# Design review: a minibinder against a double zinc ribbon protein

The target is a double zinc ribbon protein from Eubacteriales, and the sequence used here may cover only one domain of it.

Target sequence: MNNIKNAINKSKEKVENIREINKLNKIINKAQNDKLKIFINAGMYIYEKVRKDEIVEKDLVELFKNIPEIDKTIYESTMEVSNIESKKEKICECGNVLDVDSNFCCKCGKKIEENKDTIKCEFCLSDIDYDSNFCGCCGKKIIKNV

The site lies mainly along the target's helices, where hydrophobic, polar and charged side chains mix, and extends to a cysteine-rich loop near the C-terminus. The binder is a helical, arginine-rich chain of 88 residues that begins without a reliable placement on the target.

Starting binder: NPNAAANPADIILVTTAARLLIAFIQLRRAQRRRNGDRDDRREDRRLARLERRAERLERRLDRLLRRGGTEEQVEEVRRAVQRVLDQV

Backbone model:
Amino acid sequence: MNNIKNAINKSKEKVENIREINKLNKIINKAQNDKLKIFINAGMYIYEKVRKDEIVEKDLVELFKNIPEIDKTIYESTMEVSNIESKKEKICECGNVLDVDSNFCCKCGKKIEENKDTIKCEFCLSDIDYDSNFCGCCGKKIIKNV
Amino acid sequence: NPNAAANPADIILVTTAARLLIAFIQLRRAQRRRNGDRDDRREDRRLARLERRAERLERRLDRLLRRGGTEEQVEEVRRAVQRVLDQV
């Protein structure tokens, strides 16, 4: 009967169409993914150049103008997490484990030195280690007056 | 100079890239799970391995930011992040 042969042929065509659609969707997804990879790399590259004053085009500078403040937040928050975690446990030179906020080792009596001197970045005003060569927040080189 | 101290801003930039990469892989995995066929499950397992690798790279960048690192150390991670991105 021709109805059975027609039904079989329509089923084969439907399967073939589904396979072609899936193949085309994979091509589209790959192409979109390749495009995203380029955008990610371009954003990193262009911002790095803008931050270093190697690209000064006004629209690009404006596009990225908020990143230094965002990076300041990231850096300061990262350092505060590190500071909190380091206060949980310190080890004296004698090997004794010290509690947070100890000024002297209870075993050997040695004074505990905890603070590092900081300076303010001239560009973003963040507190940074006095020995830093670059500001961790804005990335500008630190000029030492000696 | 590969032994020079890395600029923290460069470390943060590579970290942002690693986080975008992880989010991108997670999006790719979500797309594969909706389909559910054999090829999509195999691809999902491949993407899972890439995701774990990217997460390890992000943790390494966090340590470099907290403790400091050299320009070469940061560049090694940058290249590794790029290699994962290329494979996605």

All structures and binding changes described here are computed predictions, with no experimental confirmation. Each mutant is built from and compared with the parent, meaning the best design so far. Substitutions always refer to the binder.

## I12Y

I12Y, in helix 1, is predicted to leave binding about the same. The tyrosine rests against target Y47, R51 and D71 with hydrogen bonds to each, and reaches C138 and G139 in the target's loop. These plausible contacts bring no clear benefit, and I12 stays.

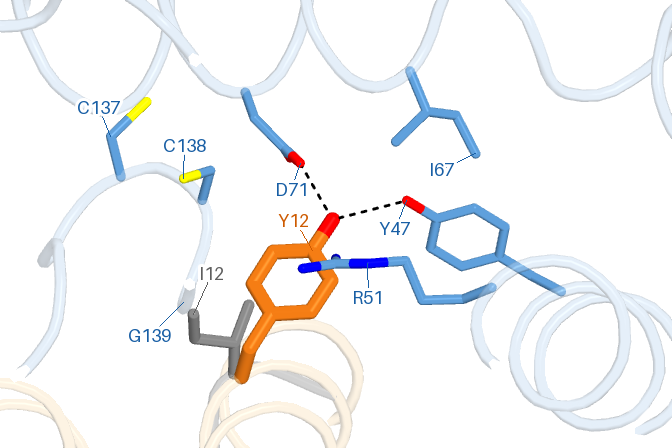
I12Y, with the old binder laid onto the new pose, shows the old side chain in gray, the new in orange and target residues including Y47, R51 and D71 in blue. Here and below, any dashes link polar atoms that lie close in one sampled model; the discussion ignores those that don't recur across predictions.

## P8H and R66N

Together, P8H in helix 1 and R66N in helix 2 are predicted to impair binding. Neither parent nor mutant can be placed reliably, so contacts cannot explain the loss or assign it to either substitution. Both are dropped.

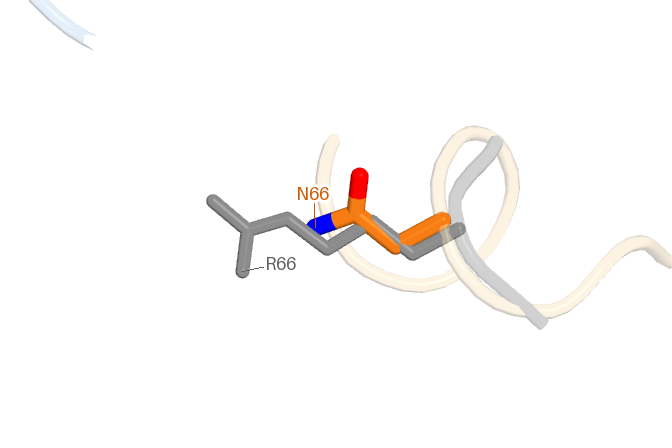
R66N is shown with the old binder laid onto the new pose and no target residue near enough to draw.

## I12R

I12R brings no appreciable predicted change. The arginine forms a salt bridge with target D71, lies against I74 and hydrogen-bonds to the backbone of G136 and C137. Its charge suits the aspartate, but like tyrosine it offers no clear advantage and is not kept.

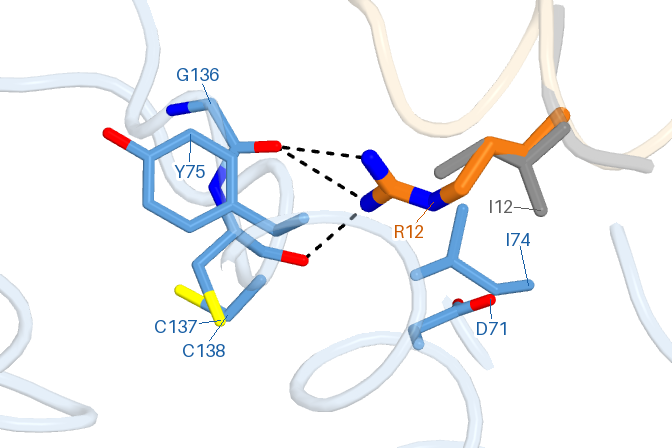
I12R is shown beside target D71, I74, Y75 and G136 to C138.

## R28N and R78I

Predicted binding holds steady with R28N in helix 1 and R78I in helix 3. Binder N28 hydrogen-bonds to target N33, a natural pairing of amides, while binder I78 finds no lasting partner. The parent is unchanged.

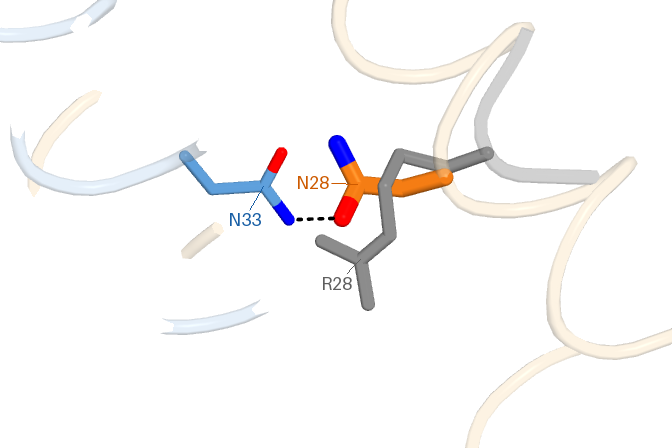
R28N is shown with target N33.

## Q82F and D86N

The helix 3 substitutions Q82F and D86N are predicted neither to strengthen nor to weaken binding. They add an aromatic ring and remove a negative charge, but the binder's placement stays too uncertain to interpret. Neither is retained.

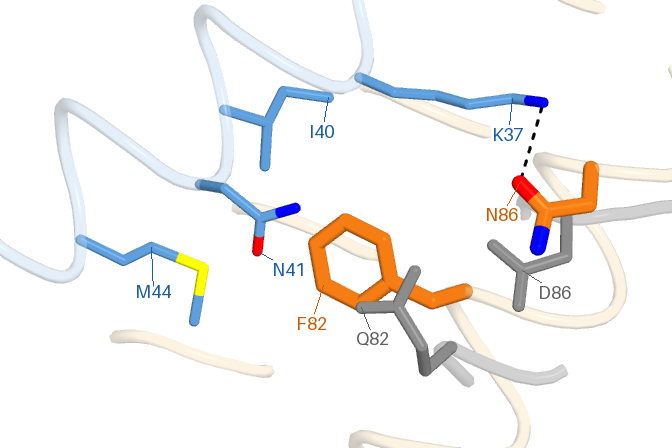
Q82F and D86N appear with target K37, I40, N41 and M44.

## A48R and Q82R

Combining A48R in helix 2 with Q82R in helix 3 has little predicted effect. Binder R82 leans on target N41, and binder R48 makes no consistent contact. Neither new charge pairs with an acidic target residue, and both are set aside.

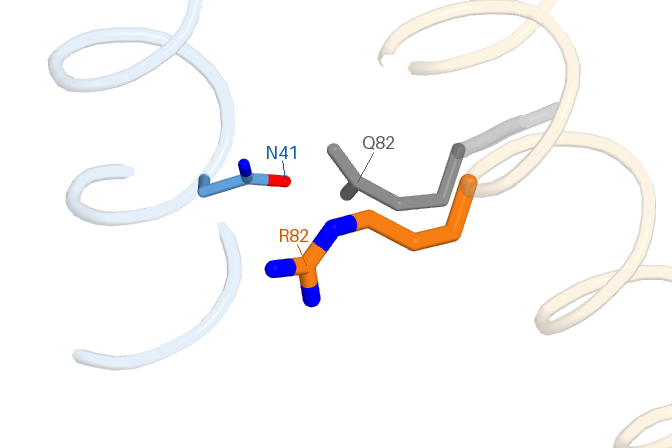
Q82R is shown next to target N41.

## I12M and Q82E

With I12M and Q82E, the predicted stability of the complex is essentially unchanged. The flexible methionine settles against target D71, I74 and Y75, while the glutamate has no persistent contact. Aromatic, basic and now nonpolar replacements at binder position 12 all give similar results, so the parent stands.

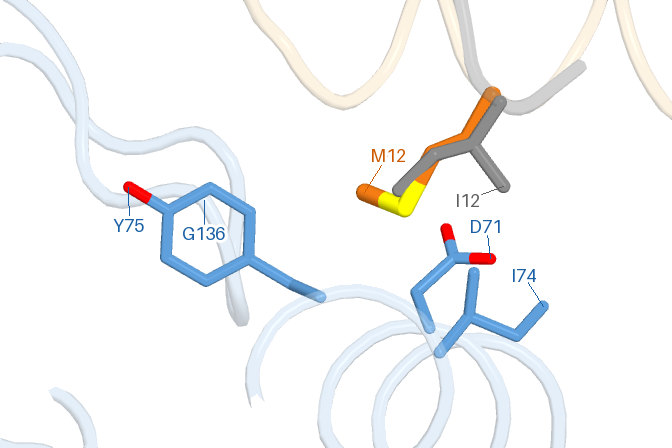
I12M appears among target D71, I74, Y75 and G136.

## R28L and R66S

R28L with R66S yields neither a predicted gain nor a loss. Binder L28 meets target N33, and the short S66 only grazes target T78, M79 and S82. Both arginines appear dispensable in this combination, though the pair is not carried forward.

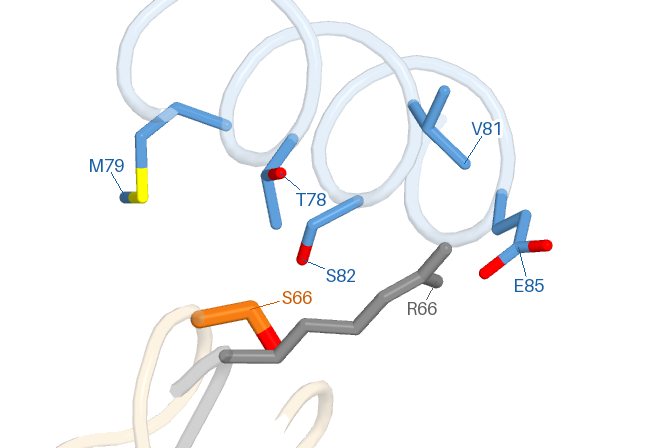
R66S is shown with target T78, M79, V81, S82 and E85.

## A17G and R78F

A17G in helix 1 and R78F in helix 3 leave predicted binding level with the parent. The phenylalanine lies against target M44, which the glycine just brushes. Glycine tends to destabilize helices and could offset a useful aromatic contact, but this mutant cannot separate the effects. Neither substitution is kept.

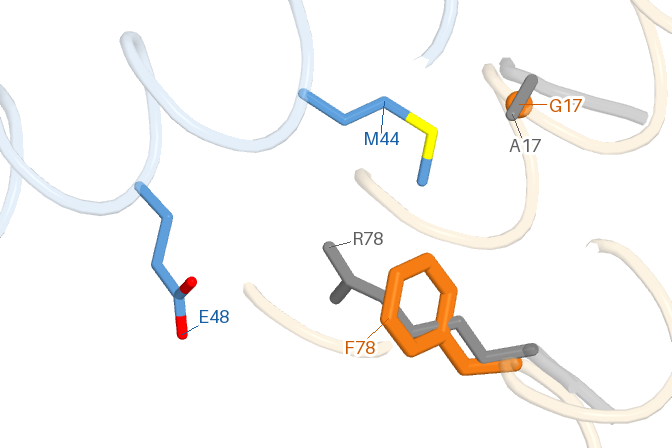
R78F and A17G are shown with target M44 and E48.

## D62E

D62E, in helix 2, is predicted to make little difference. It lengthens the side chain while preserving its charge, and the glutamate does not engage the target consistently. The parent keeps D62.

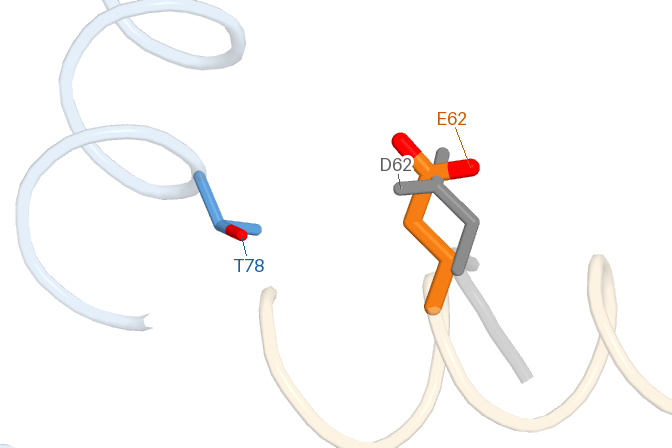
D62E is drawn with target T78.

## P8S

For P8S, the prediction is roughly unchanged binding. The serine, early in helix 1, sits against target Y75 and hydrogen-bonds to the backbone of target G136. A small polar residue seems tolerated here, but P8 remains.

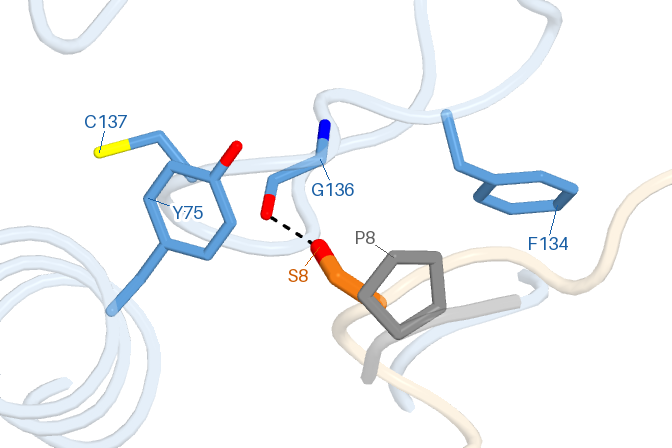
P8S appears beside target Y75, F134, G136 and C137.

## L65R

L65R, in helix 2, is predicted to destabilize the complex and is discarded. With no dependable pose before or after, contacts offer no explanation. One possibility is that the position needs a hydrophobic side chain, either for the binder's own fold or for the interface.

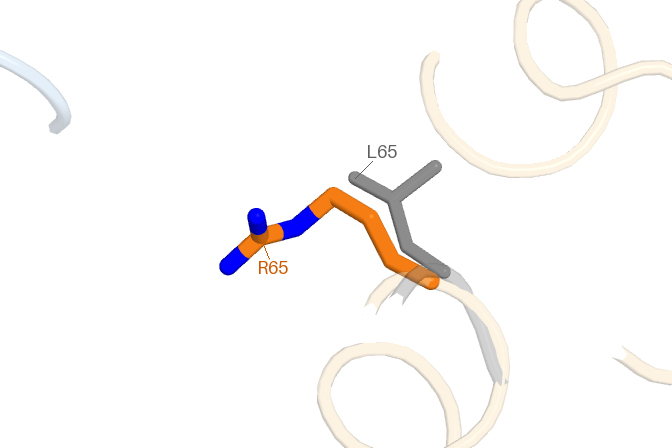
L65R is shown with the old binder superimposed on the new pose and no target residue within drawing range.

## P8M

P8M has no clear effect on predicted binding. The methionine reaches target Y75, T78, M79 and G136, yet fares much as serine does. Extra nonpolar reach at this position appears to add little, and the starting design is still the parent.

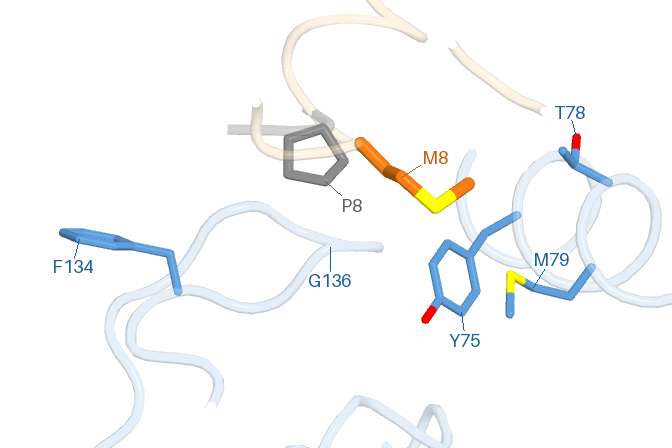
P8M is shown among target Y75, T78, M79, F134 and G136.

## A17W and R66K

A17W in helix 1 and R66K in helix 2 are together predicted to improve binding. Unlike its parent, this mutant has a defined placement. Binder W17 lies on target I40 and M44, while binder K66 runs along target T78 and S82 and forms a salt bridge with E85.

A broad indole suits the hydrophobic patch, and lysine complements the glutamate. Either could account for the predicted gain, since neither is tested alone. Both enter the new parent.

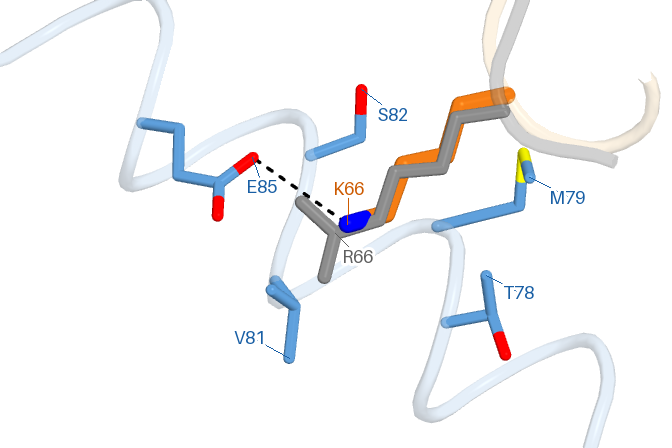
R66K is shown with target T78, M79, V81, S82 and E85.

## L13F and R28Q

The helix 1 pair L13F and R28Q gives a predicted gain. Both positions keep their partners: binder F13 meets target M44, Y47 and E48 as the leucine does, and binder Q28 takes over the arginine's contact with target N33.

Elsewhere, binder L20, Q31 and N35 pick up target I40, N29 and K26, respectively. Binder A9 loses touch with target R51, and binder D10 is no longer close to the like-charged target E48. A better fit of the ring or reduced repulsion may contribute, but neither substitution can be credited separately. This mutant becomes the parent.

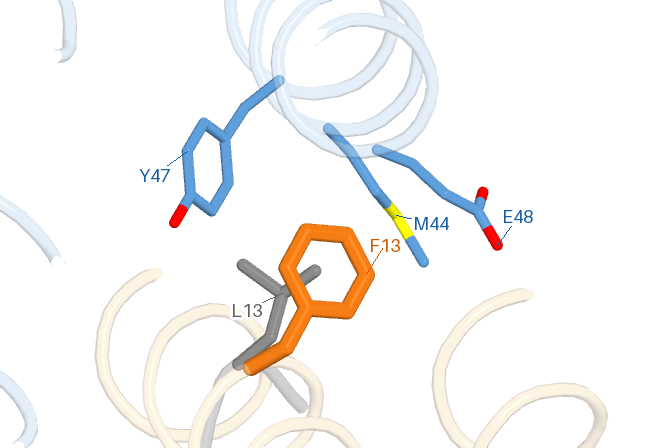
L13F is shown against target M44, Y47 and E48.

## L85W

L85W, in helix 3, is predicted to strengthen binding by a large margin. The tryptophan preserves the leucine's packing and backbone hydrogen bond with target K37 and extends to target I40. Its larger ring plausibly covers both the lysine's aliphatic stem and the adjacent hydrophobic surface.

The contacts of helix 1 also shift. Binder T16 and L20 now meet target M44, and binder W17 hydrogen-bonds to target N41. Meanwhile, binder F24, Q28 and Q31 lose their packing against target I40, N33 and N29, respectively. The predicted gain belongs to this single substitution, which is kept, though part of it may come through this rearrangement.

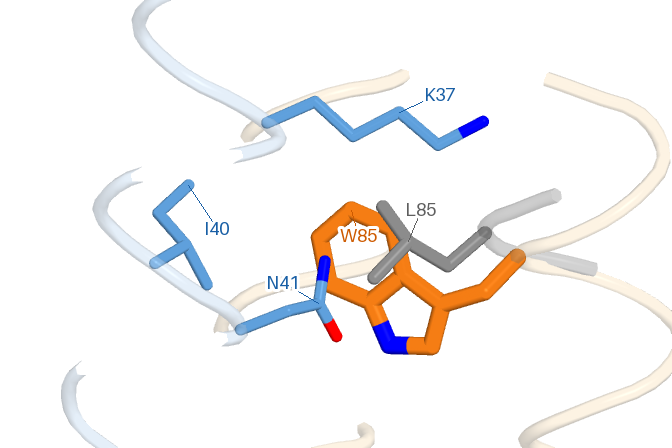
L85W is shown with target K37, I40 and N41.

## The resulting design

The best design carries L13F, A17W, R28Q, R66K and L85W. It shows a large predicted gain over the start, and its interface is modelled with confidence.

Final binder: NPNAAANPADIIFVTTWARLLIAFIQLQRAQRRRNGDRDDRREDRRLARLERRAERLERRLDRLLKRGGTEEQVEEVRRAVQRVWDQV

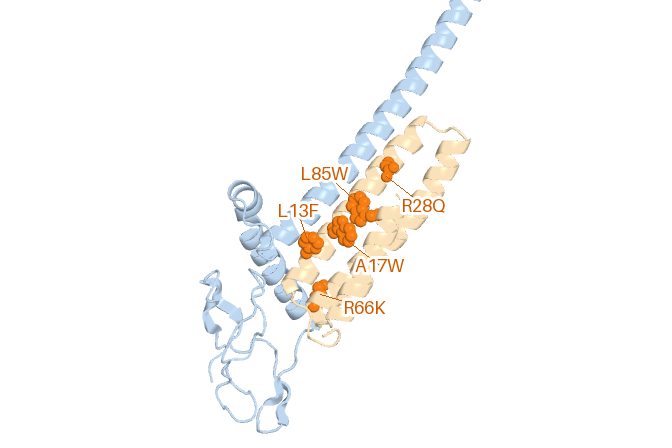
The whole final complex shows the target in pale blue, the binder in pale orange and side chains that differ from the start as orange spheres.

## What this target wants from a binder

The predictions favor large aromatic side chains along the target helix bearing K37, I40, M44 and Y47. Tryptophan at binder position 85 has the clearest support, while W17 and F13 each arrive with a second substitution. Binder T16 and L20 fill in around target M44, and binder F24 covers target N33, L36 and K37. On the target helix bearing I74, Y75 and T78, binder P8, I12 and L65 supply further nonpolar contact.

Around this core, the model favors complementary charges: binder D10 with target R51, binder D37 and D40 with target K26, binder K66 with target E85, and binder R78 with target E48. The amides of binder N7 and Q31 hydrogen-bond to the target's G139 backbone and N33, respectively. The individual worth of these polar contacts is not established.

The predictions argue against arginine at binder position 65 and against combining P8H with R66N. They show little return from the other replacements at positions 8 and 12, or from those at 48, 62, 78, 82 and 86, although all are tested only on the starting design. A new hydrogen bond or salt bridge alone does not ensure a predicted gain. The favored binder places aromatic bulk around target I40 and M44, keeps position 65 hydrophobic and matches the charges at the rim.